Student: I'm studying a designed minibinder against Replication factor A protein 3 from Galdieria. Here are the two starting chains, each numbered from its first residue.
Target sequence: MTTVSALPTEKAPFVNGSTIRQYVGKKVFIAGKVISLREGTLLVQTSDQQQLQIFGSRCTVGEGVPILCLVFVSPNGTATEIQTFPAGNNFDLNLYEEVSKFCNGPFASLF
Starting binder sequence: MSFEELLEEQANLLSDEAMEMYKYEDPEEAGRRVREETEEVLETFPFSPEEREIIEKMAKVLEEAVIIIAKKAKEEAQ

The predicted pose of the binder on its target:
Amino acid sequence: MTTVSALPTEKAPFVNGSTIRQYVGKKVFIAGKVISLREGTLLVQTSDQQQLQIFGSRCTVGEGVPILCLVFVSPNGTATEIQTFPAGNNFDLNLYEEVSKFCNGPFASLF
Amino acid sequence: MSFEELLEEQANLLSDEAMEMYKYEDPEEAGRRVREETEEVLETFPFSPEEREIIEKMAKVLEEAVIIIAKKAKEEAQ
Repeated sequence: MTTVSALPTEKAPFVNGSTIRQYVGKKVFIAGKVISLREGTLLVQTSDQQQLQIFGSRCTVGEGVPILCLVFVSPNGTATEIQTFPAGNNFDLNLYEEVSKFCNGPFASLF
Repeated sequence: MSFEELLEEQANLLSDEAMEMYKYEDPEEAGRRVREETEEVLETFPFSPEEREIIEKMAKVLEEAVIIIAKKAKEEAQ
């Protein structure tokens, strides 16, 4: 007996350091600036000024570079990199933070 | 079109299906499409000032995200 998943089109919401742990078992986008990369562990200052470790990173960009990162949130609440996108000069992290708060507000179920 | 329907369409711009399609698109064209389609919807349907502000901010972040994603996808395809 095969159960068909009712999952819609997969999509990754925009999150910040405060909300990412609500998404265990899902993939999400998170933006921030690179603090460091050491042995495949990327440390990011998130849009809401928290520090987040992202494991399994292939990111090669240096400190202070804005990034948008697609991550999987593991059951223990850690983030594992699916893909990192170096953000250009036009990526506004303050605007991203406003959007991420909206995505996790009263309309969060739409994302 | 309702505000909630538009938000859901905006969210789908970063769905797995959409992400796959950006591999085959010019990054600037993909970004421009996000902006222009949003502008068209805002011109066509009556949204409150608060709703418009949210839609516009979402669209600005999405436009840049789509450009970034499409650029990365093209680099990896080469």
What is this target, and what does the binder sit on?

Tutor: It's the small subunit of replication protein A, the complex that protects single-stranded DNA; the chain here may be just one domain. The site is rich in aromatic side chains. One target helix offers Leu95, Tyr96, Glu98, Val99 and Phe102, strands offer Lys27, Phe29, Leu68, Leu70 and Phe85, and loops add Glu10, Lys11, Phe14, Phe91, Phe107 and Phe111. The binder covers this mainly with helix 1 and helix 4, with a smaller contribution from the start of helix 2.

Nothing here is measured: the structures are predicted, and each verdict on binding comes from how well the predicted interface scores. Each variant is compared with the baseline, the best design so far, and replaces it only if it is predicted to be better.

Student: Let me start with a double mutation. Is the Phe3 to Tyr, Ile69 to Thr variant predicted to enhance binding of the binder to the target?

Tutor: No, it is predicted to reduce binding by a large margin. In the baseline, Phe3 on helix 1 lies against target Phe102 and Phe107, while Ile69 on helix 4 fills in against target Phe29 and Phe85. The variant's predicted pose is too uncertain to read new contacts from. Both changes put a hydroxyl into greasy surroundings, which may be the trouble, but the pair can't tell us which one matters more.

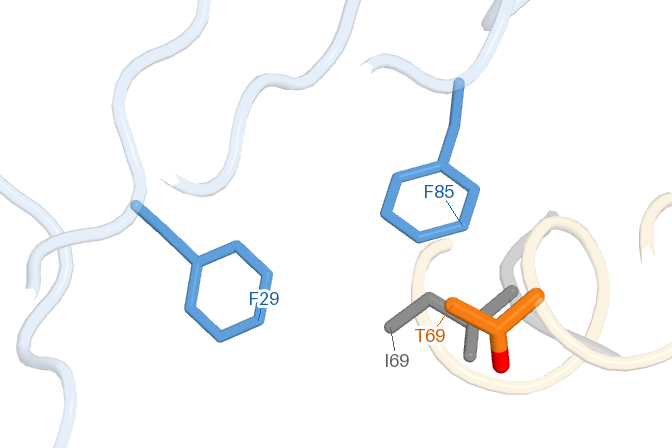
Ile69 to Thr beside target Phe29 and Phe85, with the old side chain in gray, the new one in orange and the target's residues in blue. Throughout, dashed lines are the polar contacts of just the one model drawn; a bond that most other predictions lack is treated as absent in the text.

Student: Would Glu4 to Phe with Glu8 to Met be expected to tighten or loosen the grip on the target?

Tutor: Loosen it, and by a lot, according to the prediction. Both sit on helix 1. Glu4 rests on target Phe107 and Leu110, and Glu8 only grazes Lys11 and Leu110. The new Phe4 moves over to target Phe111, and Met8 is still peripheral, near Lys11. Meanwhile the binder's Phe3 and Leu7 both let go of target Phe102, and Leu7 also loses Leu110. Small gains by Ile69 and Lys72 don't seem to make up for that. Extra greasy surface is apparently no help if it disturbs good contacts nearby.

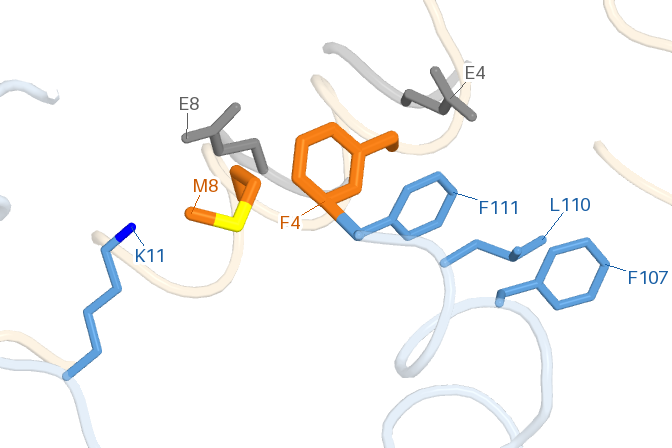
Glu4 to Phe and Glu8 to Met near target Lys11, Phe107, Leu110 and Phe111.

Student: Would it be possible for you to tell me how predicted binding shifts, if at all, with the Leu14 to Glu variant?

Tutor: It is predicted to shift sharply downward. Leu14, near the end of helix 1, nestles against target Phe14 and Phe29. Glu14 touches target Leu70 instead, and the whole binder moves: Phe3 loses both Phe102 and Phe107, though Leu13, Glu50 and Ile54 pick up new aromatic contacts. The likely reason is that a negative charge is a poor replacement for a greasy side chain against two phenylalanines.

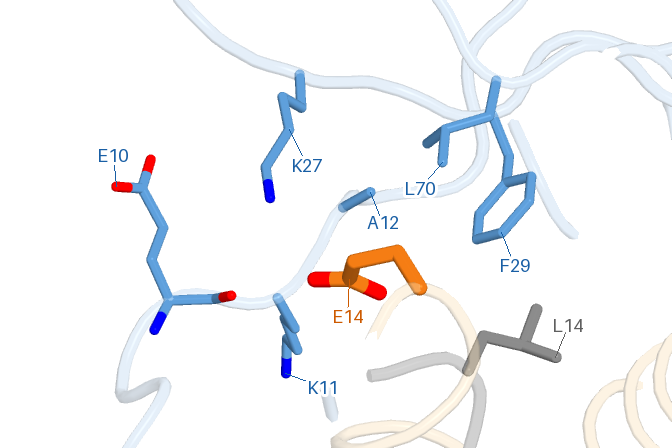
Leu14 to Glu, with the old binder laid onto the new pose, near target Lys27, Phe29 and Leu70.

Student: Now helix 4. In a hypothetical where the baseline acquires Lys60 to Asp, which direction would predicted binding move?

Tutor: Downward, most likely, and far. Lys60 packs its long side chain against target Leu95. With Asp there, the prediction no longer settles on a dependable pose, so no replacement contact can be described. Asp is shorter and carries the opposite charge, so it probably can't cover Leu95 in the same way.

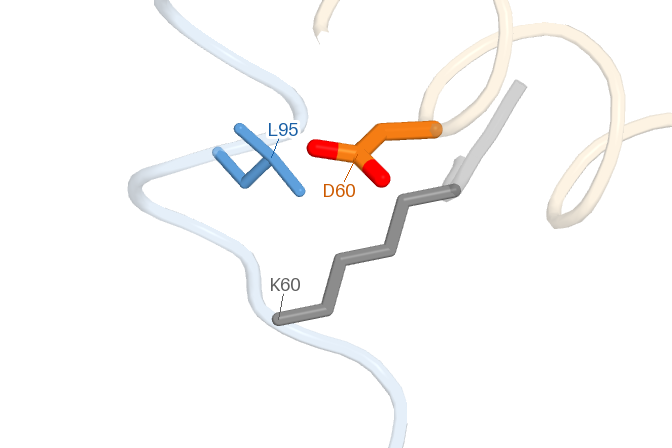
Lys60 to Asp by target Leu95, with the variant laid onto the earlier design's pose.

Student: Is the binder predicted to bind better or worse after Phe3 to Asp together with Leu7 to Val?

Tutor: Much worse, by the prediction. These two helix 1 residues share target Phe102 and Phe107, and Leu7 also reaches Leu110 and Phe111. In the variant neither position keeps a lasting contact with the target, and the binder adopts a different pose. A charged Asp among phenylalanines and a smaller Val would both be expected to weaken this greasy patch, but the double mutation doesn't divide the blame.

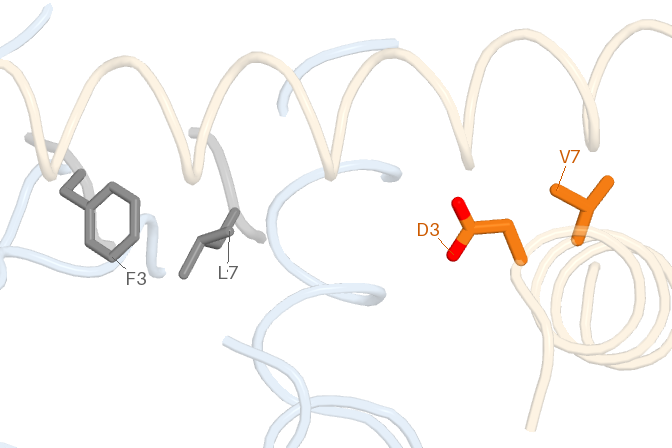
Phe3 to Asp and Leu7 to Val, with the old binder laid onto the new pose; no target residue is close enough to be drawn.

Student: Is the Lys57 to Asn variant predicted to enhance binding of the binder to the target?

Tutor: No, it is predicted to reduce binding greatly. Lys57 on helix 4 does two jobs: it packs against target Leu95 and Glu98, and it forms a salt bridge with Glu98. The variant has no trustworthy pose. Asn is shorter and uncharged, so it can't form that salt bridge, which probably explains at least part of the fall.

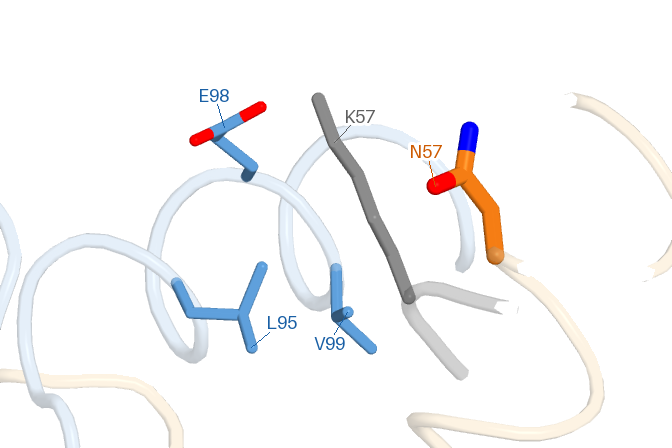
Lys57 to Asn near target Leu95, Glu98 and Val99, with the variant laid onto the earlier design's pose.

Student: Would Leu14 to Gln plus Ile68 to Tyr be expected to tighten or loosen the grip on the target?

Tutor: Loosen it substantially, the model suggests. Leu14 has its place against target Phe14 and Phe29, and Ile68 on helix 4 touches target Phe85, Ala87 and Phe91. The predicted arrangement is too unsure to show what Gln14 and Tyr68 do. Gln brings polarity to a greasy spot, much as Glu14 did, so it may well contribute. The bulkier Tyr68 could matter too; nothing here separates them.

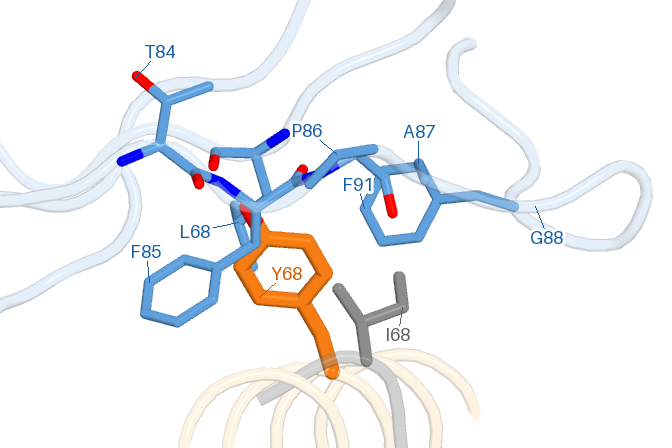
Ile68 to Tyr near target Phe85, Ala87 and Phe91, with the variant laid onto the earlier design's pose.

Student: Would it be possible for you to tell me how predicted binding shifts, if at all, with Ile69 to Lys on its own?

Tutor: It shifts strongly downward in the prediction. Ile69 sits against target Phe29 and Phe85, and once it becomes Lys no firm pose emerges. A positive charge is probably costly to bury beside those two rings. This is also a single mutation, so it suggests that position 69 matters by itself, which the earlier pair with Thr69 couldn't establish.

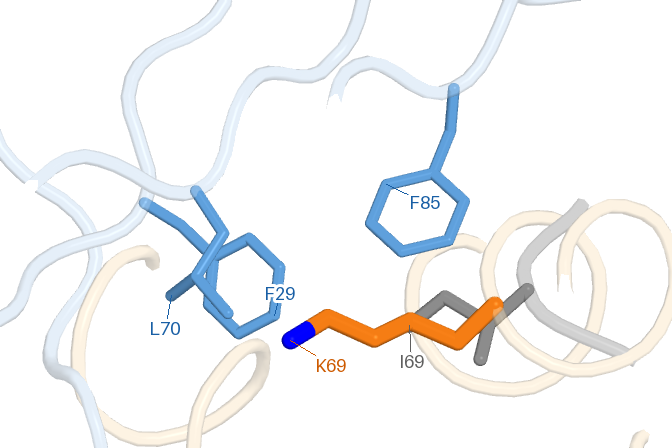
Ile69 to Lys near target Phe29, Leu70 and Phe85, with the variant laid onto the earlier design's pose.

Student: In a hypothetical where the baseline acquires Asp16 to Glu, which direction would predicted binding move?

Tutor: Probably nowhere; it is predicted to stay about level, so the baseline keeps Asp16. At the start of helix 2, Asp16 makes a salt bridge with target Lys27, and its backbone hydrogen-bonds with the backbone of target Glu10. Glu16 keeps both. That fits the chemistry: Glu is one carbon longer but has the same negative charge.

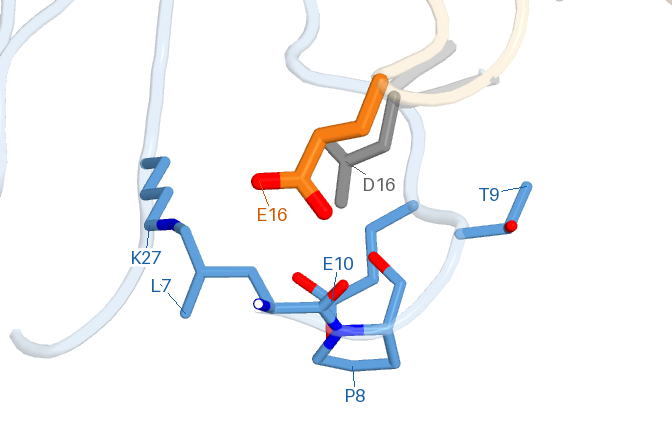
Asp16 to Glu near target Glu10 and Lys27.

Student: Is the binder predicted to bind better or worse after Ser15 to Leu and Asp16 to Asn?

Tutor: Worse, by the prediction, and by a wide margin. Ser15, in the loop before helix 2, only brushes target Glu10 and Lys11, while Asp16 holds the salt bridge to target Lys27. The variant's contacts can't be read with any confidence. Asn has no charge to offer Lys27, which is a plausible cause given that Glu16 kept the charge and held level. Still, Leu15 changed at the same time.

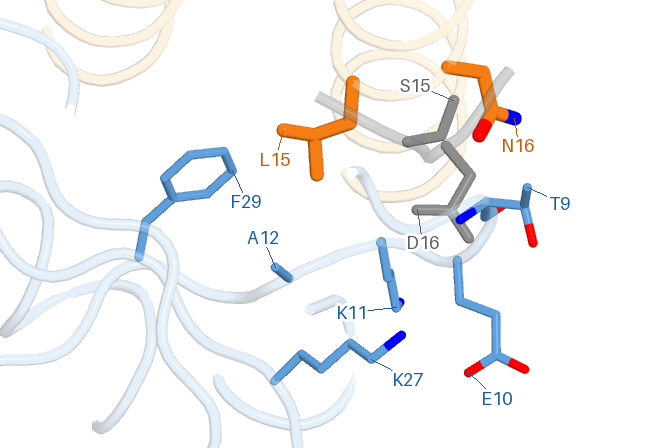
Ser15 to Leu and Asp16 to Asn near target Glu10, Lys11 and Lys27.

Student: Is the Glu4 to Lys, Lys57 to Ala variant predicted to enhance binding of the binder to the target?

Tutor: No, a large reduction is predicted. Glu4 lies on target Phe107 and Leu110; Lys57 pairs with target Glu98 and covers Leu95. The variant gives no clear pose. Ala57 has neither the charge nor the length of Lys, and Asn57 alone was already predicted to be very damaging, so losing Lys57 is a likely contributor. What Lys4 adds can't be told from this pair.

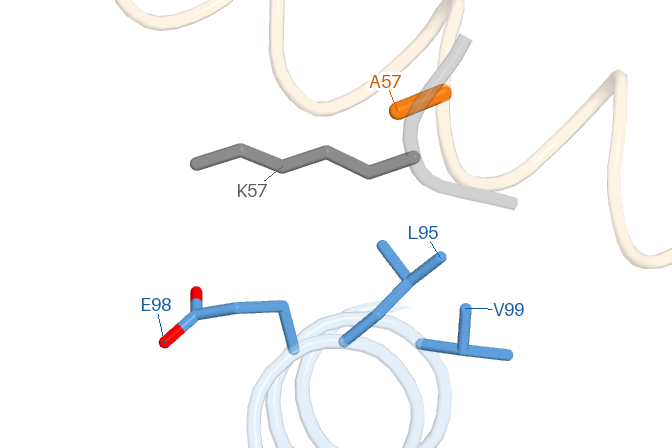
Lys57 to Ala near target Leu95, Glu98 and Val99.

Student: Back to helix 1. Would Leu14 to Ala be expected to tighten or loosen the grip on the target?

Tutor: Loosen it, with a large predicted drop. Ala14 still touches target Phe29 but no longer reaches Phe14. Elsewhere, the binder's Phe3 and Leu7 lose target Phe102, and Asn12 loses its hydrogen bond to target Lys11. Glu8 gains a salt bridge with Lys11, evidently not enough. So being nonpolar isn't sufficient at position 14: Ala is probably too small.

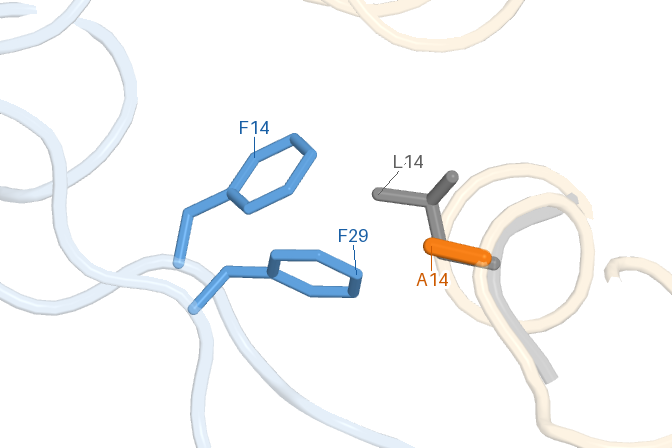
Leu14 to Ala near target Phe14 and Phe29.

Student: Would it be possible for you to tell me how predicted binding shifts, if at all, with Asp16 to Glu and Val61 to Ala?

Tutor: It is predicted to shift downward, clearly but less drastically than in many of the others. Val61 in helix 4 contacts target Phe14, Leu95, Tyr96 and Val99; the smaller Ala61 keeps only Leu95 and Val99. Glu16 retains its salt bridge to target Lys27, though it now also sits near the like-charged target Glu10. Since Glu16 alone made little difference, the lost packing at 61 is the likelier cause.

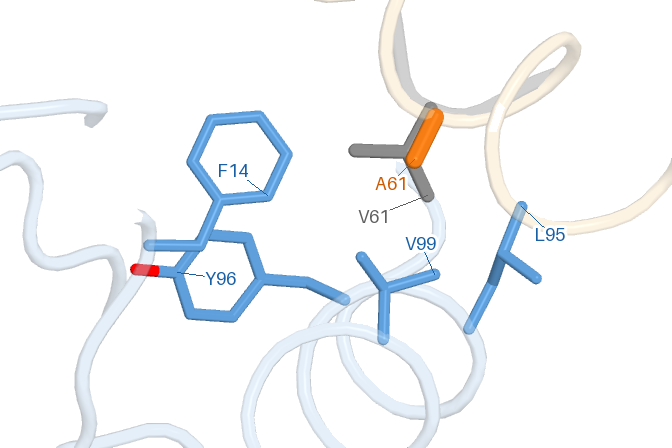
Val61 to Ala near target Phe14, Leu95, Tyr96 and Val99.

Student: In a hypothetical where the baseline acquires Ala11 to Leu and Asn12 to Gln, which direction would predicted binding move?

Tutor: Downward, most likely, by a plain but not extreme amount. Ala11 on helix 1 packs against target Lys11 and Phe111, and Asn12 hydrogen-bonds to target Lys11. Leu11 keeps only Phe111, and Gln12 merely skims Thr9 and Lys11, without the hydrogen bond. The binder's Met58 does gain target Phe14. The lost hydrogen bond may be part of the cost, but the two mutations can't be separated.

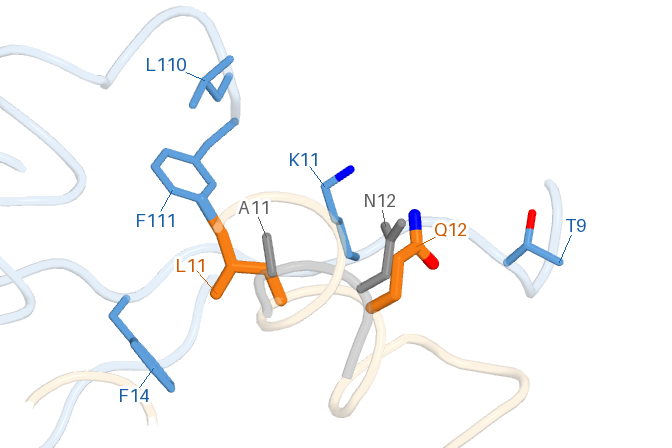
Ala11 to Leu and Asn12 to Gln near target Thr9, Lys11 and Phe111.

Student: Is the binder predicted to bind better or worse after Glu64 to Phe with Ile68 to Val?

Tutor: Neither; it is predicted to be similar, so the baseline doesn't change. On helix 4, Glu64 touches target Phe91, and Phe64 spreads over Ala87, Asn90 and Phe91. Val68, smaller than Ile, keeps Phe85 but gives up Ala87 and Phe91. Further along, Lys72 gains a hydrogen bond to the backbone of target Thr84, while Glu76 loses its hydrogen bond to Gln83. Gains and losses may simply cancel.

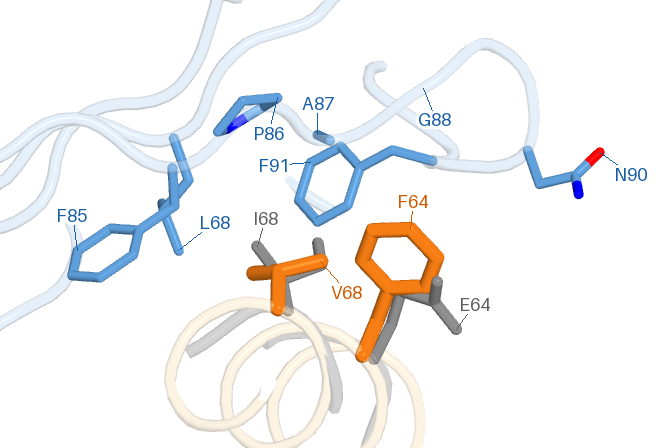
Glu64 to Phe and Ile68 to Val near target Phe85, Ala87, Asn90 and Phe91.

Student: Is the Ala11 to Gly, Leu14 to Met variant predicted to enhance binding of the binder to the target?

Tutor: Yes, it is predicted to enhance binding, so both mutations carry forward into the baseline. Met14 stays against target Phe14 and Phe29, and the backbone at position 14 now hydrogen-bonds with the backbone of target Ala12. Gly11 hardly contacts Lys11 or Phe111 any more. Met is long and greasy, so it suits the place Leu14 held. Even so, the two mutations came together, and the contacts don't show how much each contributes.

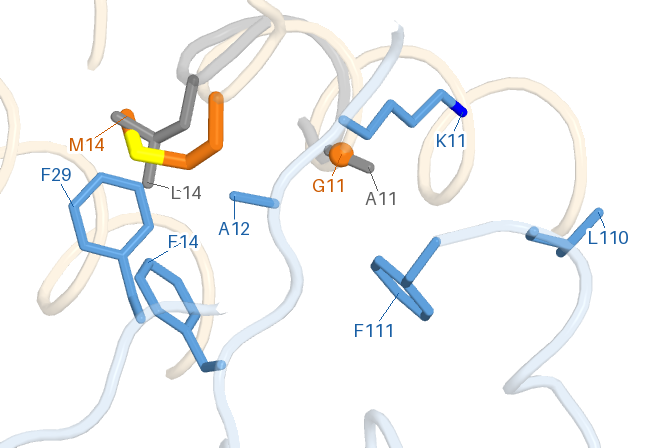
Ala11 to Gly and Leu14 to Met near target Lys11, Ala12, Phe14 and Phe29.

Student: With Gly11 and Met14 in the baseline, would Asn12 to Val plus Asp16 to Arg be expected to tighten or loosen the grip on the target?

Tutor: Loosen it, with a large predicted loss. Asn12's hydrogen bond to target Lys11 goes, as does Asp16's salt bridge with target Lys27, and neither new residue finds a stable partner. The pose shifts as well, and Phe3, Glu4 and Leu7 all lose target Phe107. Arg16 would bring a positive charge towards a positive lysine, a likely source of repulsion, though Val12 may also play a part.

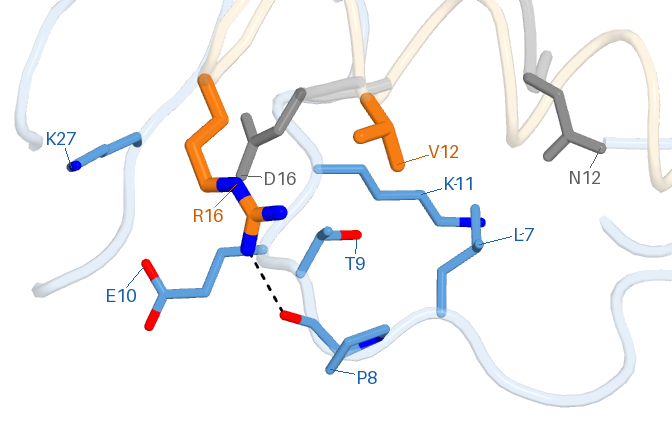
Asn12 to Val and Asp16 to Arg near target Glu10, Lys11 and Lys27.

Student: Would it be possible for you to tell me how predicted binding shifts, if at all, with Glu8 to Ala and Met14 to His?

Tutor: It is predicted to shift downward by a large amount. Glu8 was marginal, and Ala8 has no lasting contact. His14 leaves target Phe14 and Phe29 for Lys11, Ala12 and Leu70, and the binder shifts: Phe3 and Glu4 lose target Phe107, while Leu13, Glu50 and Ile54 gain aromatic contacts. His is more polar than Met, so it probably fits the phenylalanine patch less well, with the caveat that position 8 changed too.

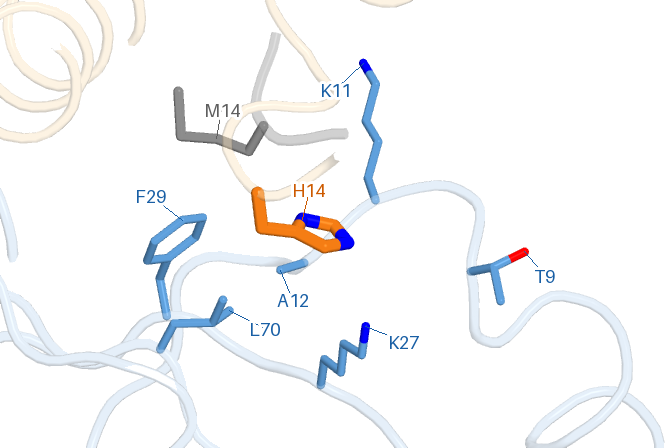
Met14 to His, with the old binder laid onto the new pose, near target Lys11, Ala12, Phe29 and Leu70.

Student: In a hypothetical where the baseline acquires Met58 to Ile, which direction would predicted binding move?

Tutor: Upward, most likely, and Ile58 joins the baseline. Met58, on helix 4, packs against target Val99, Cys103 and Phe111. Ile58 keeps Val99 and Phe111 and exchanges Cys103 for Phe102. Both side chains are greasy, so the predicted gain may come from a better fit to this patch, and because the mutation stands alone it can be credited to position 58.

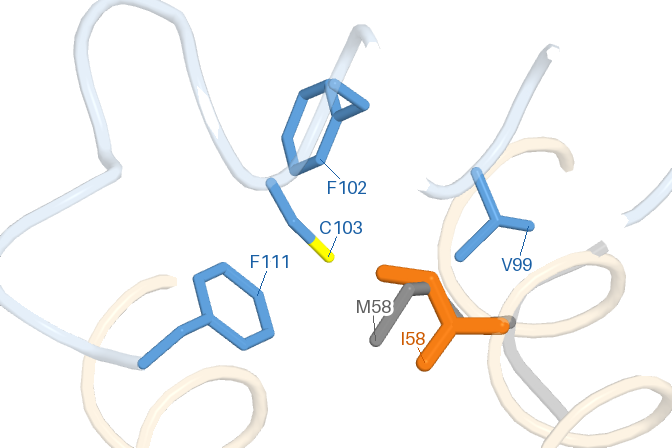
Met58 to Ile near target Val99, Phe102, Cys103 and Phe111.

Student: So which design ends up best?

Tutor: This last one, carrying Gly11, Met14 and Ile58. It is predicted to be far better than the starting design, with a confidently modelled interface, though whether it really binds is unknown.
Final binder sequence: MSFEELLEEQGNLMSDEAMEMYKYEDPEEAGRRVREETEEVLETFPFSPEEREIIEKIAKVLEEAVIIIAKKAKEEAQ

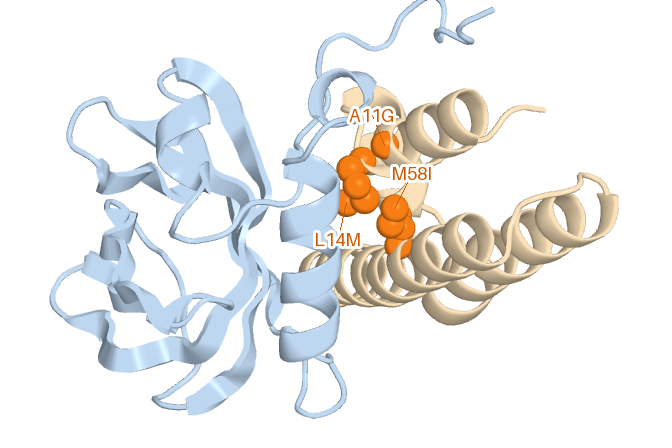
The whole final complex, with the target in pale blue, the binder in pale orange and the side chains that differ from the start as orange spheres.

Student: What does this target want from a binder, then?

Tutor: The predictions favor greasy side chains of the right size facing its aromatic patches. At position 14, Leu or Met suits target Phe14 and Phe29; Glu and Ala each fare badly alone, and Gln and His do so in pairs. Ile69 should stay greasy, since Lys alone is predicted to be very damaging. Ile is preferred over Met at 58. Val61 looks better than Ala, and Phe3 and Leu7 look worth keeping, though those lessons come from paired mutations.

Charges belong where they can meet their partners. The predictions favor keeping Lys57 for target Glu98, Lys60 against Leu95, and an acid at 16, Asp or Glu, for Lys27. Avoid neutral or reversed charges there, bearing in mind that Asn16 and Arg16 were only tried in pairs.

Elsewhere, be more tentative. Asn12's hydrogen bond to target Lys11 seems useful, and both pairs that replaced Asn12 fared worse. Positions 64 and 68 accept Phe and Val together without a clear change. Replacing Glu4 or Glu8 never helped, but always alongside another mutation. Met19, Ile54 and Leu62 also touch the target, yet none was varied, so their importance remains open.